# Shaping a minibinder against a DUF6916 protein

The binder covers a patch of largely hydrophobic beta strands, bordered by loops bearing charged and polar residues, on a DUF6916 domain-containing protein from Actinomycetota.

Target sequence: MDLATATAESFAPLVGEQLALRAPTGEAFDAVLVDVTQGPPGAGRDQFALLFVGGPTPPARQGVFEVAHPSLGRLEIFLVPLGPDGRGERYEAVFG

Starting 63-residue minibinder: QLRFKSKEEAKEFLRKKLRSDGIKDSDIDRVVENEDIFRKVMVAVYQGVPAELIREAIKELLQ

Structure prediction before any mutation:
């Protein structure tokens, strides 16, 4: 998959599935894609967000993570840690 | 979305984008001239990461 052309629909089928993540520092862990949120229409790239839950505490710092799944191959995605909730550590990717 | 016919076209695109995000020319040069840094910054740009986060990412990558 090409990240430049990815849409919310590219990721929606993967909600509930585990993906392999690698932090900018090289730390690897699994996380579950728990939500895909569609934003308002934009002038350019579609606006949407991905929410991942998983990984160790303390969370990895923001930056470009490797994200891998058999359906996607390997992608690089900028993720921001949001802090934990009852499910574990959270990471958000915002596109738009 | 964005497709380039050459690496030079992609570099020129990134220079313009980073200048518009307020990145100084010397940092832009270092980003564009290092292929690993260039690739990672292009990921953030393609994704639409806000300029504040792009500036922080570049600062960390240029350390």

Initially, the binder's third helix lies against target Val64 and Glu76, while its fourth helix and the connecting loop meet target Phe78. All structures and effects on binding here are computed, not measured. Each variant is compared with the parent sequence, the best design so far. Residues belong to the binder unless labelled as the target's.

## The helices over the strands

Q: What comes of valine 43 to isoleucine with glutamine 63 to arginine?

A: The pair is predicted to be neutral, and the parent sequence stays. Ile43, in helix 3, packs against target Val64 and Glu76 as valine does. Arg63 approaches the like-charged target Arg61, and Tyr46 loses a backbone hydrogen bond, without evident net cost.

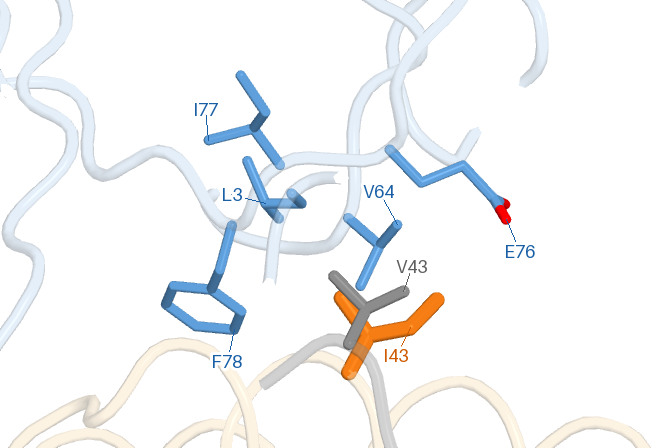
Valine 43 (gray) to isoleucine (orange), with target Val64, Glu76 and Ile77 in blue. These views use one predicted model apiece and draw its polar contacts as dashes; some don't hold up in repeat predictions, and the text doesn't count them.

Q: What about alanine 44 to lysine with leucine 53 to serine?

A: This variant comes out far behind in the prediction, with no reliable binding pose. Both original residues lightly touch target Phe78, so polar replacements probably suit this greasy patch poorly.

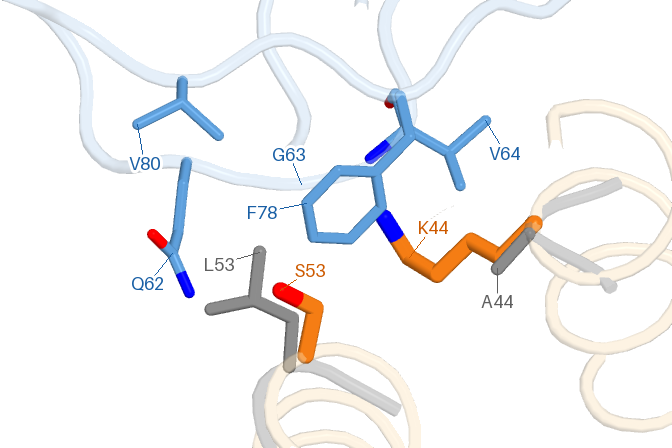
Leucine 53 to serine and alanine 44 to lysine, overlaid on the parent pose near target Phe78 and Val80.

Q: How do glutamine 47 to valine and leucine 53 to phenylalanine fare?

A: They are predicted to be strongly deleterious, leaving the binder's placement uncertain. Gln47 hydrogen-bonds to the backbone of target Phe78 and Val94, which valine's side chain cannot do, though the bulkier Phe53 may also contribute.

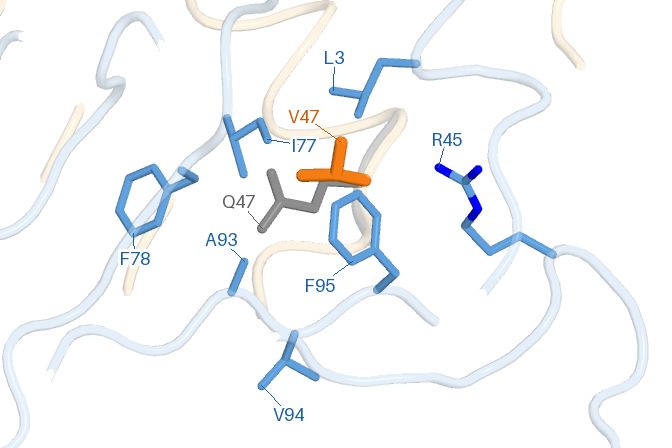
Glutamine 47 to valine, overlaid on the parent pose near target Phe78, Val94 and Phe95.

Q: And valine 49 to threonine with glutamate 56 to asparagine?

A: These mutations are predicted to destabilize the complex, and no dependable pose emerges. Val49 rests against target Phe78, whereas Glu56 only grazes target Gln62, so a hydroxyl beside the ring is a plausible cause.

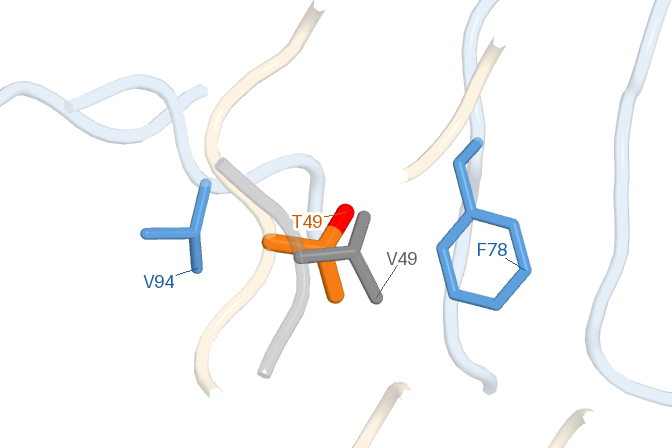
Valine 49 to threonine beside target Phe78 and Val94.

## The end of helix 3 and the face of helix 4

Q: What does tyrosine 46 to lysine do alone?

A: It comes out far ahead in the prediction and joins the parent sequence. Lys46 keeps the backbone hydrogen bond to target Arg45 but gives up packing on target Ala4, which Leu2 takes over. Gln47 gains a backbone bond to target Arg45. Removing the ring may let the helix settle closer.

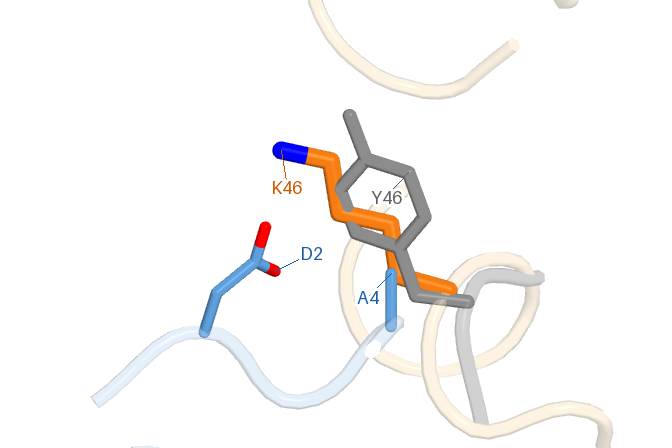
Tyrosine 46 to lysine beside target Asp2 and Ala4.

Q: What follows from glutamine 47 to glycine with valine 49 to proline?

A: The pair is predicted to destabilize the complex greatly, and the binder cannot be placed confidently. Glycine removes the side chain that reaches the target backbone, and proline may distort the loop beside target Phe78.

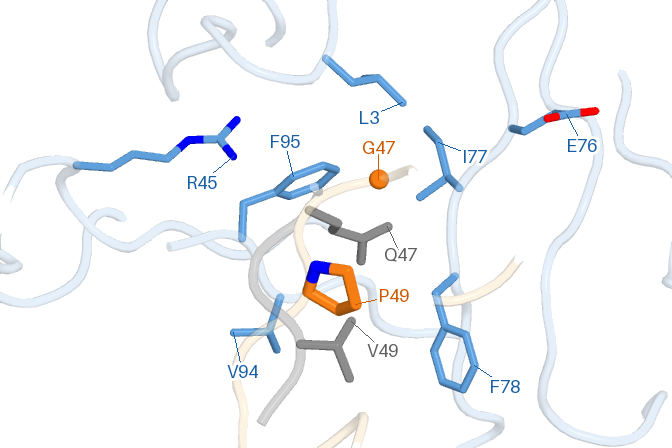
Glutamine 47 to glycine and valine 49 to proline near target Phe78, Val94 and Phe95.

Q: How about valine 43 to isoleucine, leucine 53 to isoleucine and alanine 57 to proline?

A: Together they fall far behind in the prediction. Ile53 loosens the packing on target Val80, and Pro57, despite contacting target Gln62 and Phe78, probably disrupts helix 4. Ile43, tolerated earlier, is a less likely cause.

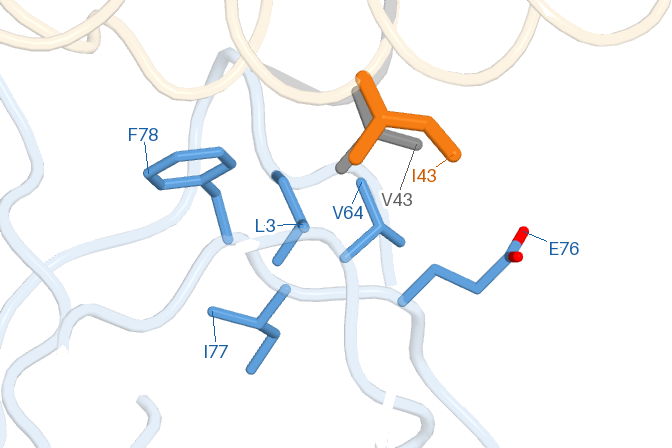
Valine 43 to isoleucine among target Val64, Glu76 and Ile77.

Q: What happens with alanine 44 to methionine and glutamate 60 to aspartate?

A: The variant is predicted to be beneficial, and both mutations carry forward. Met44 packs against target Phe78, as alanine does in the parent sequence, while Asp60 forfeits a salt bridge to target Arg61. The longer methionine may cover the ring better, but its effect is not isolated.

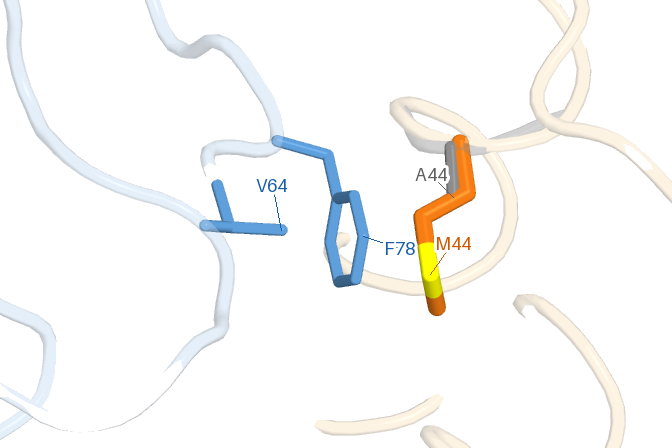
Alanine 44 to methionine beside target Val64 and Phe78.

Q: And glutamate 52 to arginine with alanine 57 to glycine?

A: These are predicted to stabilize the complex, and both are kept. Neither residue at 52 makes lasting target contact. Gly57 eases off target Phe78 while Leu53 gains packing on target Val80, suggesting that helix 4 shifts.

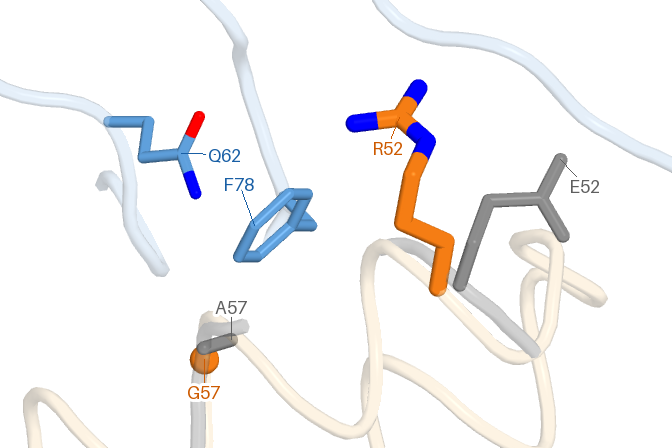
Alanine 57 to glycine and glutamate 52 to arginine, with target Gln62 and Phe78.

## The target's chain ends and neighbouring strands

Q: How does lysine 46 to glutamine fare?

A: It comes out behind in the prediction. The backbone bond to target Arg45 survives, but target Ala4 loses the packing that both Lys46 and Leu2 provide in the current parent sequence. Losing positive charge near target Asp2 may also matter.

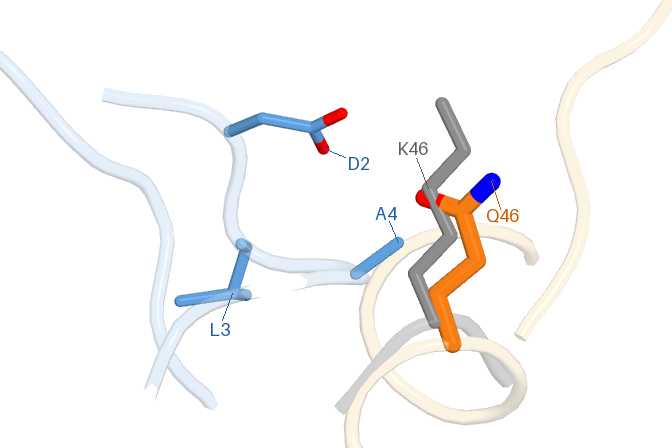
Lysine 46 to glutamine beside target Asp2, Leu3 and Ala4.

Q: What about lysine 40 to tryptophan with glycine 48 to asparagine?

A: The combination is predicted to be strongly deleterious. Trp40 still meets target Val64, and Asn48 adds packing and a hydrogen bond to target Gly96, so the contacts do not explain the result.

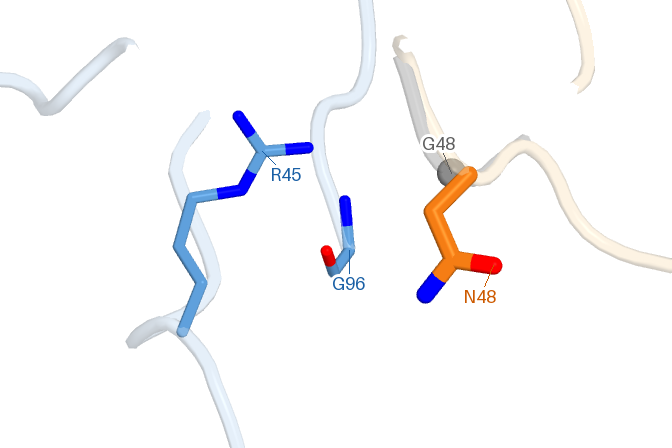
Glycine 48 to asparagine beside target Arg45 and Gly96.

Q: What do leucine 2 to tryptophan and glycine 57 to tyrosine do?

A: They put the variant far behind in the prediction. Trp2 stays against target Ala4. Tyr57 reaches target Gly63 and Phe78, but Leu53 loses its packing on target Phe78 and Val80, and Glu56 its bond to target Gln62. The tyrosine may prop helix 4 away.

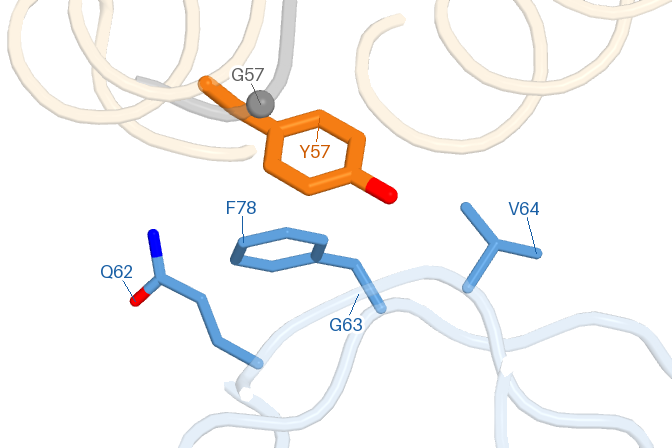
Glycine 57 to tyrosine near target Gln62, Gly63 and Phe78.

Q: And lysine 46 to serine, glutamine 47 to glycine and valine 49 to glycine?

A: This set is predicted to destabilize the complex severely, with no trustworthy pose. It strips away side chains that contact target Ala4, Phe78 and Phe95, and the added glycines probably loosen the backbone.

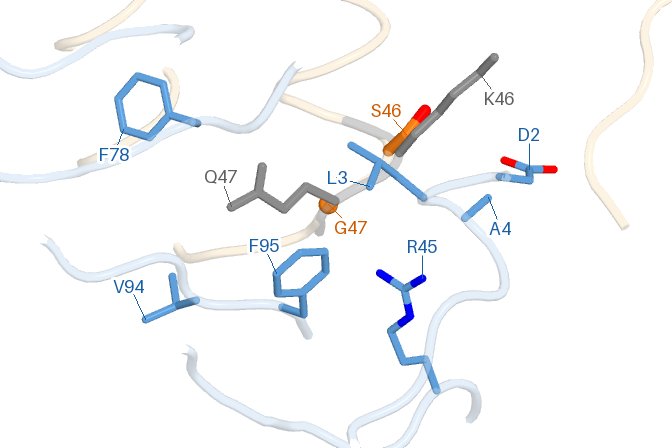
Glutamine 47 to glycine and lysine 46 to serine, overlaid on the parent pose near target Ala4, Phe78 and Phe95.

Q: What comes of serine 26 to lysine, lysine 46 to arginine and glutamate 56 to serine?

A: The variant comes out ahead in the prediction and becomes the parent sequence. Arg46 adds a salt bridge to target Asp2 and a backbone hydrogen bond with target Ala4. Ser56 preserves the bond to target Gln62, and position 26 makes no steady contact either way. Arginine offers a plausible explanation, though it is not tested alone.

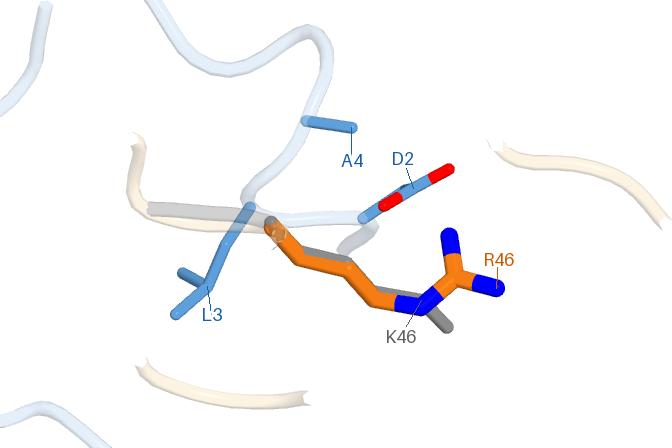
Lysine 46 to arginine beside target Asp2, Leu3 and Ala4.

## The connecting loop and its flanking helices

Q: How do leucine 53 to tyrosine and aspartate 60 to tyrosine fare?

A: They are predicted to be deleterious. Tyr53 extends its packing to target Val94, while Tyr60 trades a hydrogen bond to target Gln62 for packing on target Arg61 and Gln62. The added contact may not repay the lost bond or extra bulk.

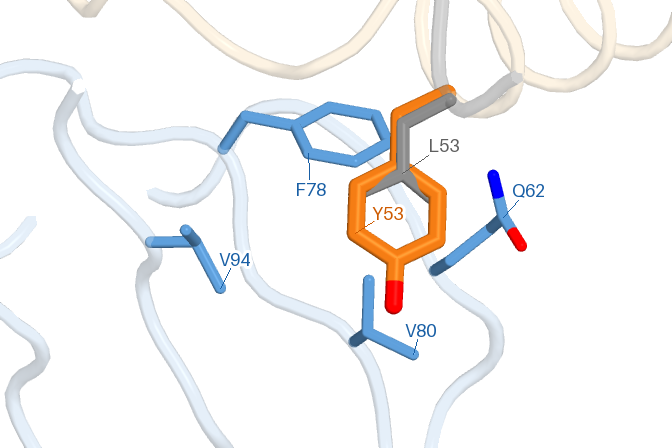
Leucine 53 to tyrosine among target Phe78, Val80 and Val94.

Q: What about glycine 48 to leucine with leucine 53 to asparagine?

A: In the prediction, this pair comes out far behind. Leu48 adds packing on target Arg45 and Gly96, but polar Asn53 scarcely reaches target Phe78 and Val80, and Arg46 loses its links to target Asp2 and Arg45. Both weaker hydrophobic packing and a shifted loop could contribute.

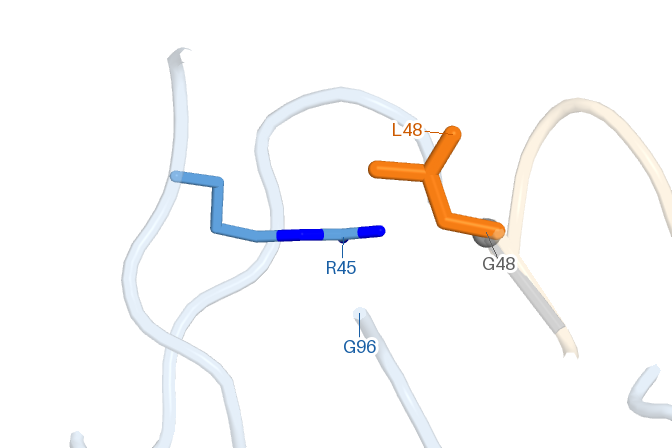
Glycine 48 to leucine beside target Arg45 and Gly96.

Q: What does valine 49 to isoleucine do?

A: It is predicted to be neutral, so valine stays. Both side chains lie against target Phe78 and Val94, suggesting room for an extra carbon but no reward for it.

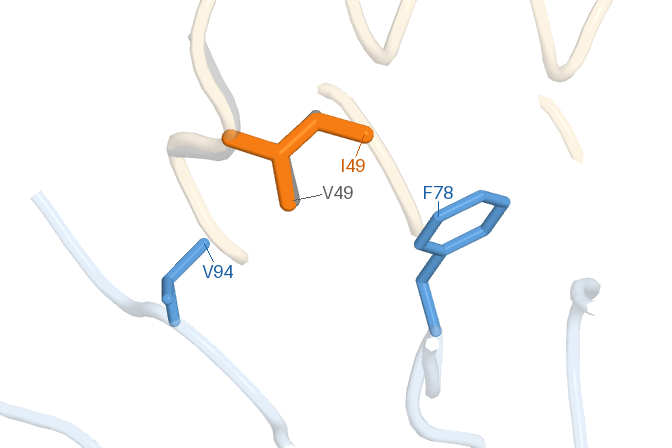
Valine 49 to isoleucine beside target Phe78 and Val94.

Q: And arginine 39 to leucine, methionine 44 to glutamate and arginine 46 to methionine?

A: The three are predicted to destabilize the complex greatly. The salt bridges to target Glu76 and Asp2 vanish, as do contacts with target Gly96, Val80 and Gln62. Glu44 also sets a charge against target Phe78, which is probably costly.

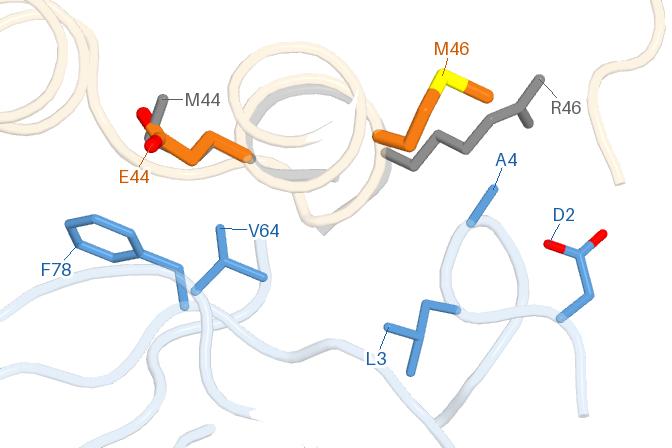
Arginine 46 to methionine and methionine 44 to glutamate near target Asp2, Ala4 and Phe78.

Q: What happens with arginine 46 to leucine and glutamine 47 to histidine?

A: The variant is predicted to be strongly deleterious and finds no convincing pose. Leucine cannot pair with target Asp2, and histidine probably cannot reproduce glutamine's bonds to the target backbone.

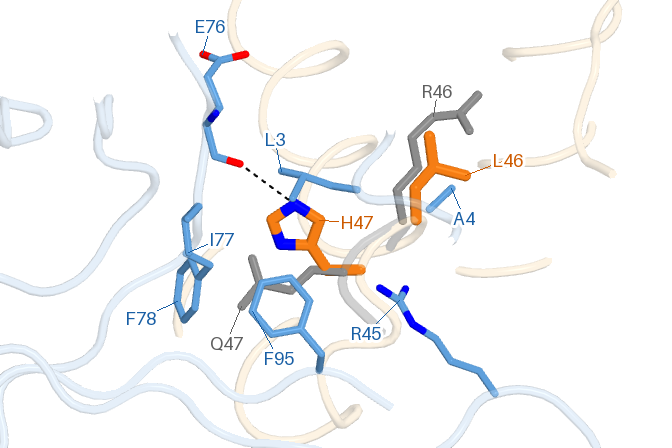
Glutamine 47 to histidine and arginine 46 to leucine, overlaid on the parent pose near target Ala4, Arg45 and Phe78.

## The whole interface

The best design carries Lys26, Met44, Arg46, Arg52, Ser56, Gly57 and Asp60. It comes out far ahead of the start in the prediction, with a confidently modelled interface.

Final sequence: QLRFKSKEEAKEFLRKKLRSDGIKDKDIDRVVENEDIFRKVMVMVRQGVPARLIRSGIKDLLQ

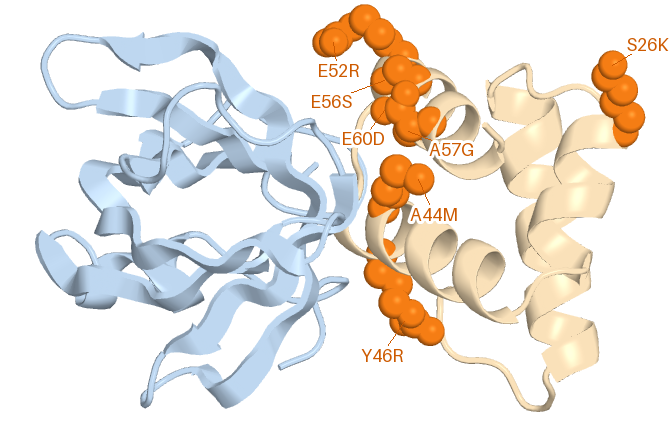
The final complex, with the target pale blue, the binder pale orange and side chains that differ from the start as orange spheres.

The predictions favor nonpolar side chains of moderate size over target Val64, Phe78, Val80 and Val94, supplied by Val43, Met44, Val49 and Leu53. They also favor keeping Gln47, whose amide bonds to the target backbone. Every variant replacing it loses a reliable pose, although each carries other mutations too.

At the rim, the favored design pairs Arg39 with target Glu76 and Arg46 with target Asp2, while the small polar Ser56 and Asp60 hydrogen-bond to target Gln62. Judging mostly from combined mutations, the predictions argue against polar residues at 44, 49 and 53, bulk at 48 and 57, and proline in the connecting loop or helix 4. Extra contacts alone do not ensure better predicted binding.